Designing a nanobody against an acyl carrier protein

A small protein rich in aspartate and glutamate poses a chemical problem: its carboxylates are comfortable in water, and a binder that covers them must make up for the water it displaces. The target here is such a protein, the acyl carrier protein of Desulfitobacterium hafniense, and the binder is a nanobody (VHH). All structures and binding outcomes described here are computed, not measured.

Target sequence: MSVFDKVKSIVVDQLGVEEDEITLETTFADLNADSLDIVELIMALEEEFDLDIPDEDAEKIRNVGDAVNYIKENQ

Starting nanobody: QVQLVESGGGVVQPGRSLRLSCAASGFTDIRKAMGWYRQAPGKQRELVASIYSFGGVTNYADSVKGRFTISRDNSKNTMYLQMNSLKPEDTAVYYCATPDRADRRPYEADHWGQGTQVTVSS

This is the structural model for those sequences.
């Protein structure tokens, strides 16, 4: 699975949304994620990709594309 | 040797306050999520409050909202629970806990302290 496909799967699971709602431009605010949702999403991404995402970097991840780009740049 | 050590429990009268501390040691990282759980006699262990390093996000059980405050000091890798307006219903063993960094499930603790007893009675 691509990085995007894996990120999309995590977003579907964590936020309870449909896959067809998600593009690289989709913001987590568009999906009605609150701050706890975002924290749990970041932790799920860390687990899936075996990363440590510093808080300062996590604050910059606002849409699906940000997450995908961060993961690709830090693998 | 990973350790979580709670302190600050005791016996107090209703309406009084206690402050619990949890010192975390032996971890290779600053814990991104930490929380307090409690278990009263004959009841299941329940999450009381959690705190995340990211964004200063906190979460509380409905039964303690407005009375309890969770905080942390990352420089000391220590978490606190300020418990105000204590009620007999708050009587329990309180545990501090944290998940493994790699666990992607909803907040689910993997490391636990030994617990500290809090008793609220007249």
């Amino acid at each position: 699975m691509s990085v995007f496909d894996k990120v999309k799967s995590i977003v579907v699971d964590q936020l309870g949304v449909e896959e067809d709602e998600i593009t690289l431009e989709t913001t987590f605010a568009d999906l009605n994620a609150d701050s706890l949702d975002i924290v749990e999403l970041i932790m799920a991404l860390e687990e899936e990709f075996d990363l440590d995402i510093p808080d300062e970097d996590a604050e910059k991840i606002r849409n699906v594309g940000d997450a995908v780009n961060y993961i690709k740049e830090n693998q | 040797q990973v350790q979580l050590v709670e302190s600050g429990g005791g016996v107090v009268q209703p309406g009084r306050s206690l402050r619990l501390s949890c010192a975390a040691s032996g971890f290779t990282d600053i814990r991104k999520a930490m929380g307090w759980y409690r278990q009263a006699p004959g009841k299941q262990r329940e999450l009381v409050a959690s705190i995340y390093s990211f964004g200063g996000v906190t979460n509380y059980a409905d039964s303690v909202k407005g009375r309890f405050t969770i905080s942390r000091d990352n420089s000391k890798n220590t978490m606190y629970l300020q418990m105000n307006s204590l009620k007999p219903e708050d009587t329990a063993v309180y545990y501090c806990a944290t998940p493994d960094r790699a666990d992607r499930r909803p907040y689910e603790a993997d490391h636990w302290g030994q617990g500290t007893q809090v008793t609220v009675s007249s």

Residues are numbered sequentially along each chain, not by an antibody scheme. Every edit is made to the nanobody, and each round is compared with the current lead. At first that is the starting design, which has no reliably modelled position on the target.

Round 1. What does S53K+V57S+R105N do to the starting design?

Result: It ranks worse. CDR2 gains a positive charge and trades a nonpolar valine for serine, while CDR3 loses a positive charge. Neither design docks convincingly, so contacts cannot explain the difference, and the edits are dropped.

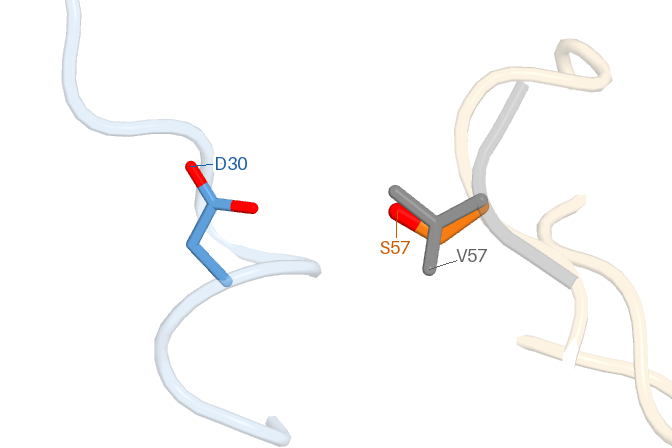
V57S is shown with target D30, with the old side chain in gray, the new one in orange and the target in blue. Here and below, any dashes link polar atoms that lie close in one sampled model; the text follows the consensus of the predictions, so the two can differ.

Round 2. How does F54I+V57I+D103E fare?

Result: The combination is expected to hurt. It puts branched isoleucines in CDR2 and lengthens an acidic side chain in CDR3. The placement stays uncertain, leaving no structural explanation, and the starting design remains the current lead.

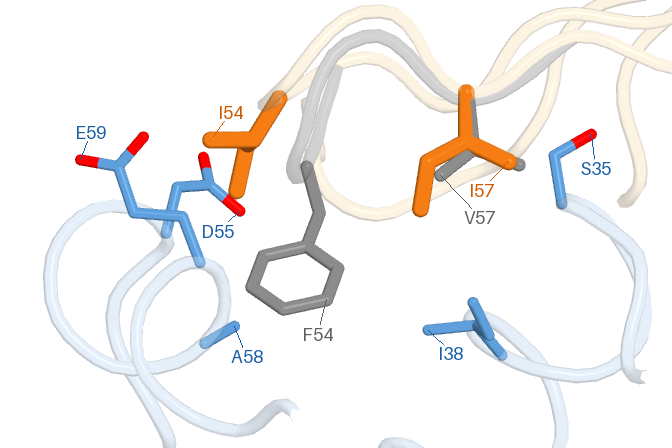
F54I+V57I is shown with target S35, I38, D55, A58 and E59.

Round 3. What follows from S53R+F54M+Y107R?

Result: These edits are predicted to be harmful and are not kept. Arginines enter CDR2 and CDR3, and two aromatic rings go. No dependable binding mode emerges, which suggests that extra positive charge is not enough, even against an acidic target.

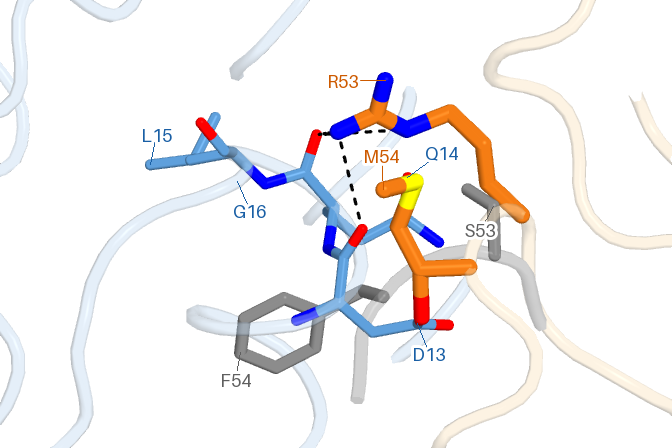
S53R+F54M is shown with target D13, Q14, L15 and G16.

Round 4. What is the effect of A33V+F54I?

Result: The pair ranks better and becomes the current lead. The nanobody now has a defined position. In CDR1, V33 rests against target M43, and in CDR2, I54 meets target V39, I42, D55 and A58. Branched hydrocarbon side chains plausibly suit this largely nonpolar patch among the acids. F54I was also part of the unsuccessful round 2, so its partners matter, but neither edit is tested alone.

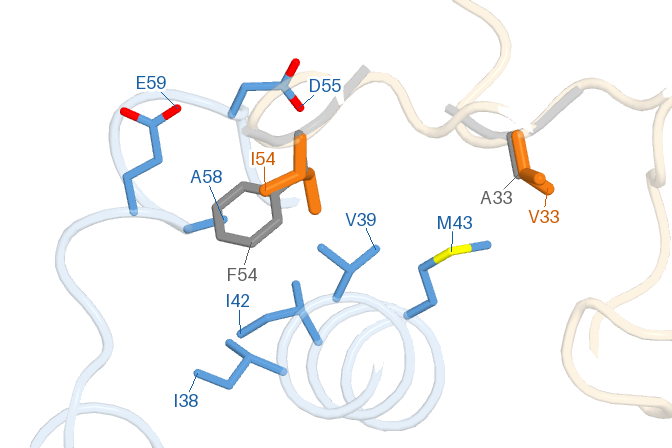
A33V+F54I is shown with target I38, V39, I42, M43, D55, A58 and E59.

Round 5. Where does S53K+A102V+R105K rank?

Result: It ranks far better, and all three edits are carried forward. In CDR2, S53 donated or accepted a hydrogen bond at target D55, whereas K53 forms a salt bridge with target D52. In CDR3, A102 only grazed target E47, but the larger V102 lies against both M43 and E47. Binder R105 leaned on target E47, while K105 lies along target E40 and pairs with its charge.

The whole nanobody also shifts. Its D103 now meets target E47, and its Y107 meets target E40 and M43. In exchange, binder K32 loses its links to target D52 and the I53 backbone, and binder I54 leaves target D55. Better placed charges and fuller cover of M43 probably contribute, though no single edit can take the credit. S53K, after all, also appeared in round 1.

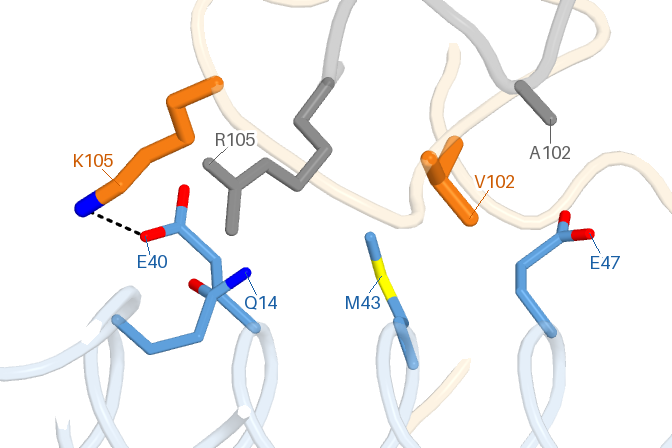
A102V+R105K is shown with target Q14, E40, M43 and E47.

Round 6. What happens with Y52Q+D103Y+R104F?

Result: The set is predicted to be very harmful, and the round 5 design stays the current lead. In CDR2, Y52 lay across target L36, V39, E40 and M43 and hydrogen-bonded to E40. In CDR3, D103 made a backbone hydrogen bond with target Q14, which R104 only brushed. The variant cannot be placed reliably, perhaps because glutamine lacks tyrosine's broad packing face.

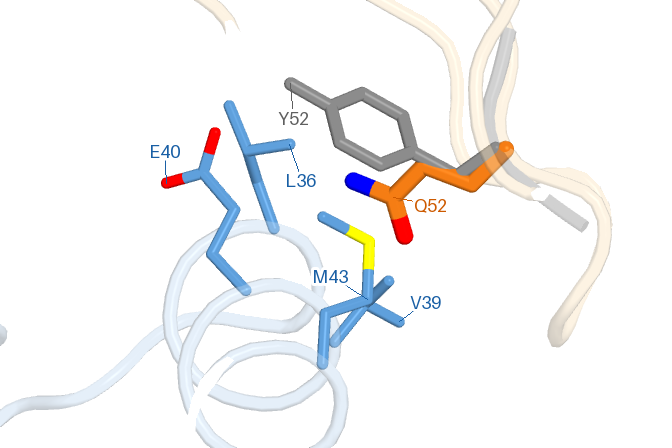
Y52Q is shown with target L36, V39, E40 and M43.

Round 7. How does V33P+V102S+Y107H compare?

Result: It ranks far worse and is discarded. Binder V33, V102 and Y107 all touched target M43, and Y107 also hydrogen-bonded to target E40. No clear docking survives. Serine and histidine likely give the methionine poorer nonpolar cover, and proline may distort CDR1.

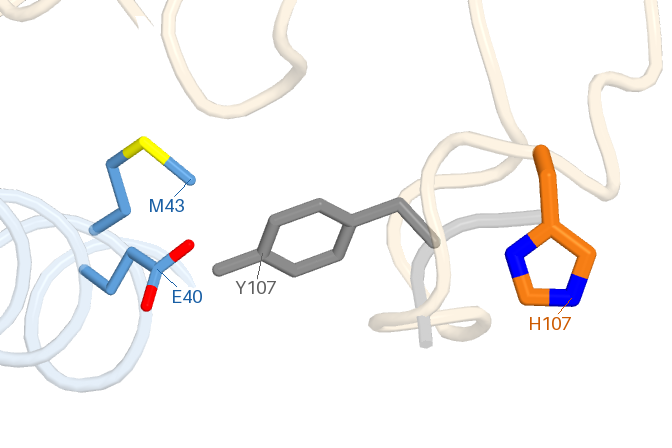
Y107H is shown with target E40 and M43.

Round 8. What comes of G55D+V102A+D103N?

Result: These edits are expected to hurt badly and are dropped. Binder G55, in CDR2, made a backbone hydrogen bond with target D55, so an aspartate there could bring like charges together. Alanine also shrinks the side chain that covered target M43 and E47. With the variant's position unresolved, both explanations remain inferences.

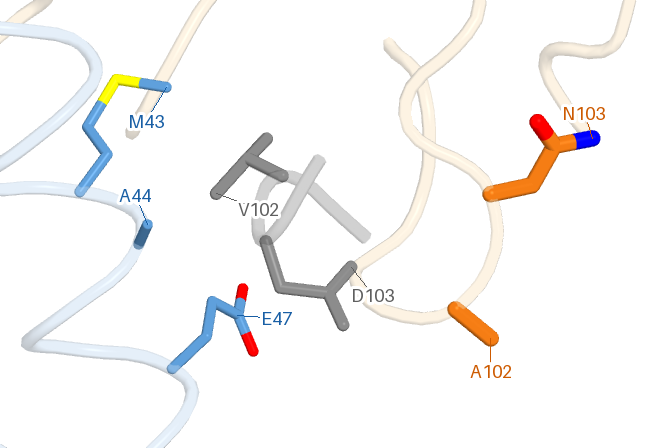
V102A+D103N is shown with target M43, A44 and E47.

Round 9. What does K53N+G55A+D103G change?

Result: The variant ranks far worse, so the current lead stands. Neutral asparagine cannot keep the salt bridge from binder K53 to target D52. Glycine at binder position 103 removes the side chain that rested on target E47 and may loosen CDR3. Either could contribute to the loss of a settled binding mode.

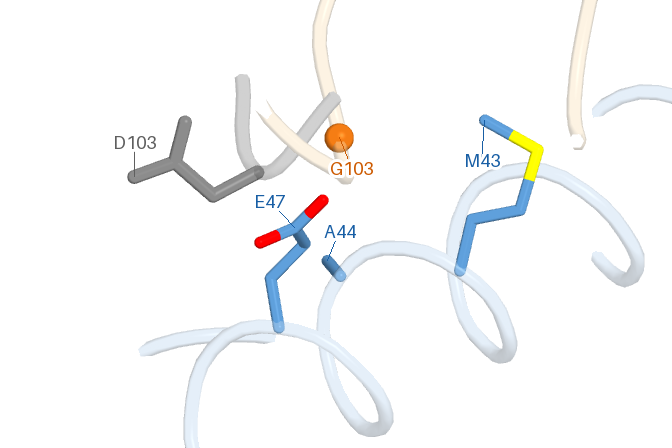
D103G is shown with target M43, A44 and E47.

Round 10. How does CDR2 respond to I54Y+G55T?

Result: The pair is predicted to be strongly harmful and is set aside. Binder I54 fitted against target V39 and I42, next to the backbone hydrogen bond from binder G55 to target D55. The new complex is poorly defined. Tyrosine may be too bulky for that spot, or threonine may restrict a backbone shape that glycine allowed.

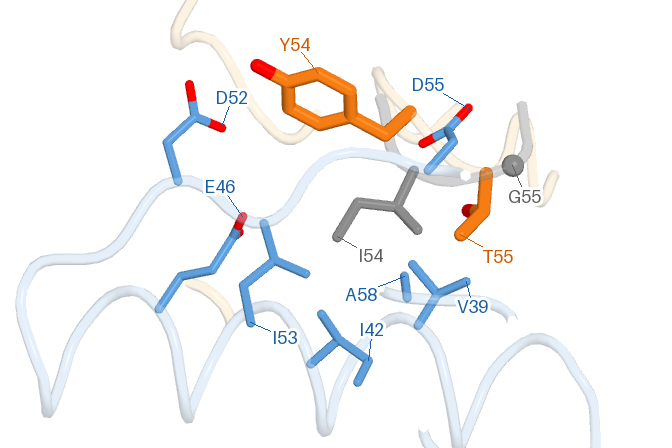
I54Y+G55T is shown with target V39, I42, E46, D52, I53, D55 and A58.

Round 11. What is the outcome of Y52E+D100Y+V102H?

Result: It ranks far worse and is not adopted. Binder D100 had only a glancing contact with target E47, but Y52 and V102 both covered target M43. Glutamate replaces the ring of Y52 and would put a negative charge near target E40, a plausible reason that no trustworthy placement remains.

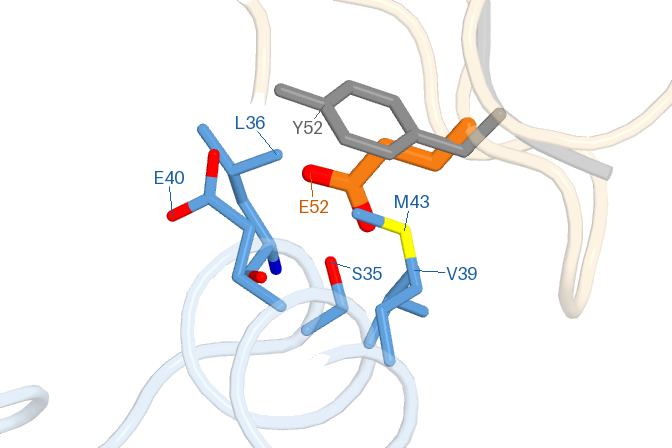
Y52E is shown with target S35, L36, V39, E40 and M43.

Round 12. How does G55F+D103T+Y107L perform?

Result: It ranks worse, leaving the current lead unchanged. The nanobody still docks, and its F55 keeps the backbone hydrogen bond to target D55 while adding packing against target D55, A58 and E59. Binder R101 gains a salt bridge with target E47. However, binder T103 merely brushes target Q14, losing the hydrogen bond there and the packing on E47, and binder L107 has no steady contact where tyrosine held target E40 and M43. The CDR3 losses appear to outweigh the gains.

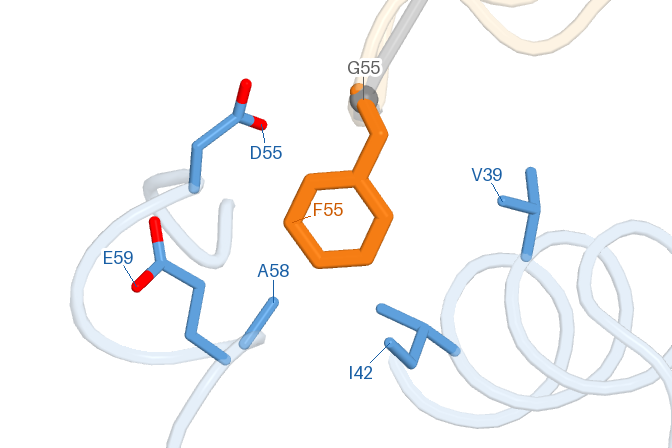
G55F is shown with target V39, I42, D55, A58 and E59.

Round 13. What does V57A+K105R do?

Result: The pair is expected to hurt greatly and is rejected. In CDR2, V57 covered target L36 and V39, which alanine would reach less well. Arginine keeps the charge of binder K105 but may not reproduce its fit against target E40. The variant has no assured position, although the round 4 design docked with R105, so arginine there does not by itself rule out docking.

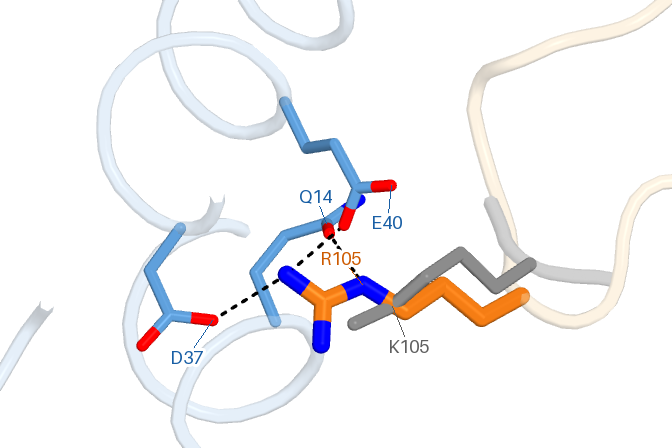
K105R is shown with target Q14, D37 and E40.

Round 14. Where does K32H+I54M+D103Q land?

Result: It ranks far worse and goes no further. In CDR1, K32 formed a salt bridge with target E46, which a mostly neutral histidine is unlikely to maintain. Methionine is more flexible than the isoleucine that met target V39 and I42, and glutamine alters the side chain beside target E47. Without a credible complex, these effects cannot be separated.

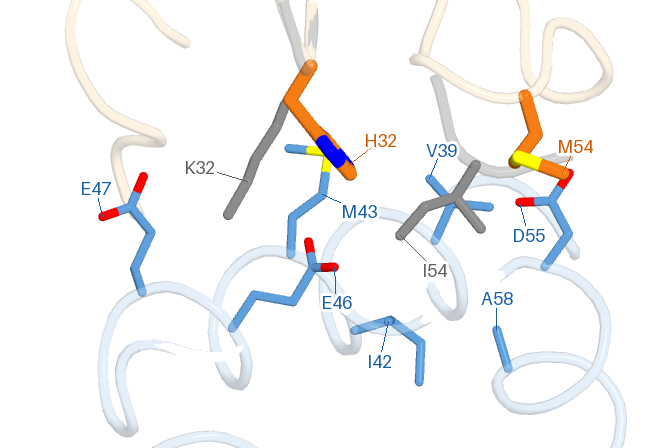
K32H+I54M is shown with target V39, I42, M43, E46, E47, D55 and A58.

Round 15. What follows from V33Y+R101T+K105L?

Result: The edits are predicted to be very harmful, and none is kept. CDR3 loses two positive charges: R101, which only skimmed target E47, and K105, which paired with target E40. Tyrosine may also crowd target M43, where binder V33 fitted. The modelled nanobody no longer settles in a clear position.

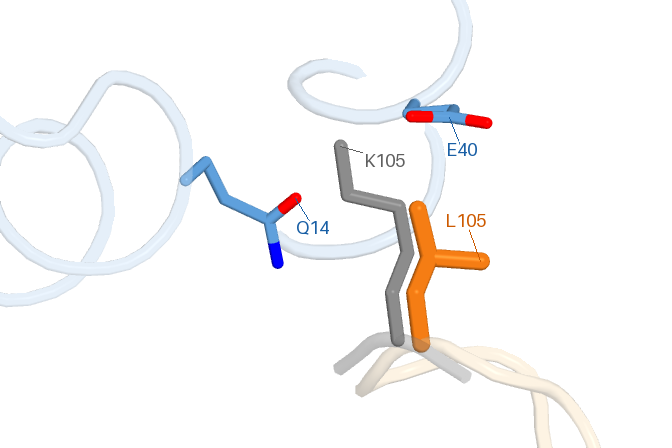
K105L is shown with target Q14 and E40.

Round 16. How does V57G+V102D+Y107I fare?

Result: This set ranks far worse and is dropped. Glycine removes the side chain that touched target L36 and V39, and isoleucine cannot make tyrosine's hydrogen bond to target E40. Aspartate would put a carboxylate beside target M43 and E47, where valine sat. Lost packing and repulsion could both explain why the docking becomes uncertain.

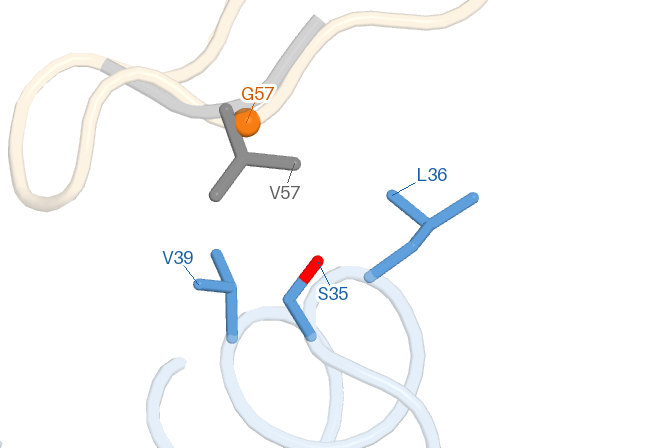
V57G is shown with target S35, L36 and V39.

Round 17. What is the effect of V33N+R104N+K105S?

Result: It is expected to hurt severely, and the current lead holds. Polar asparagine replaces the valine on target M43, and CDR3 again loses two positive charges, including the partner of target E40. No reliable complex is found. As in round 15, binder V33 and K105 change together, so the blame cannot be divided.

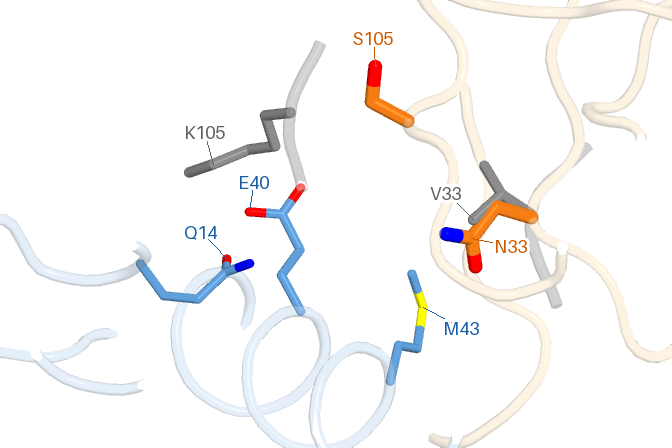
V33N+K105S is shown with target Q14, E40 and M43.

Round 18. What happens with G55F+V57L+Y107L?

Result: It ranks far better and becomes the current lead. Binder F55 keeps the backbone hydrogen bond to target D55 and lays its ring against target V39, D55, A58 and E59. Binder L57 covers target L36 and V39, as valine did, and also reaches S35. Binder L107 only grazes target E40 and M43, without tyrosine's hydrogen bond. Elsewhere, binder I54 gains target M43, binder D103 gains target A44, and binder K105 hydrogen-bonds to the backbone of target Q14, while binder N59 leaves target L36.

Round 12 shared G55F+Y107L yet ranked worse. The difference therefore lies in adding L57, keeping D103, or both. Broader nonpolar contact from CDR2 plausibly more than repays the loss of the tyrosine.

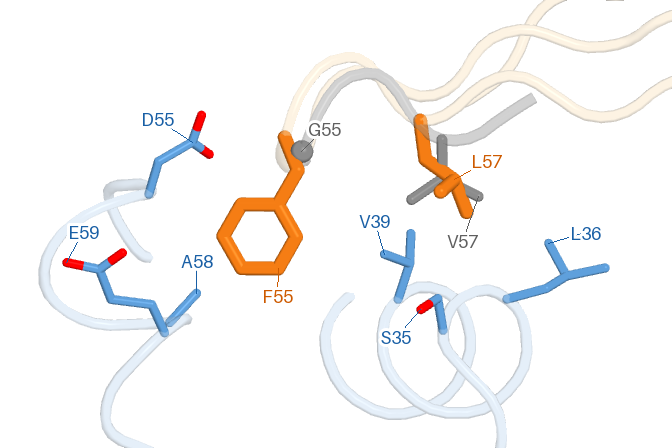
G55F+V57L is shown with target S35, L36, V39, D55, A58 and E59.

The best design overall is that of round 18, carrying A33V+S53K+F54I+G55F+V57L+A102V+R105K+Y107L. It ranks far better than the start, and its interface is predicted with confidence.

Final nanobody: QVQLVESGGGVVQPGRSLRLSCAASGFTDIRKVMGWYRQAPGKQRELVASIYKIFGLTNYADSVKGRFTISRDNSKNTMYLQMNSLKPEDTAVYYCATPDRVDRKPLEADHWGQGTQVTVSS

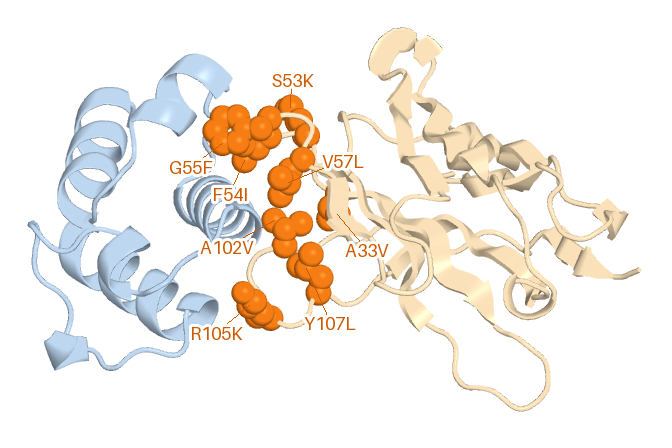
The whole final complex is shown with the target in pale blue, the binder in pale orange and the side chains that differ from the start as orange spheres.

The predictions favor a binder that covers the target's nonpolar helical patch of L36, V39, I42 and M43. On the binder, that means compact branched side chains at V33, I54 and V102, leucine at 57, and a tyrosine at 52 that both packs and hydrogen-bonds to target E40. In that setting, phenylalanine at 55 extends the cover toward target A58 and E59. Binder position 107 need not stay aromatic.

Around the patch, the predictions favor lysines placed at particular acids: binder K32 at target E46, binder K53 at target D52, and binder K105 at target D37 and E40. Binder D103, with its backbone hydrogen bond to target Q14, is retained despite the like charge of nearby target E47, and every variant that replaced it ranked worse.

The changes to avoid appear to be shrinking the nonpolar core residues or making them polar, adding acids opposite the target's acids, removing the paired lysines, and relying on positive charge alone. Because the edits always came in groups, these preferences are best supported as a combination.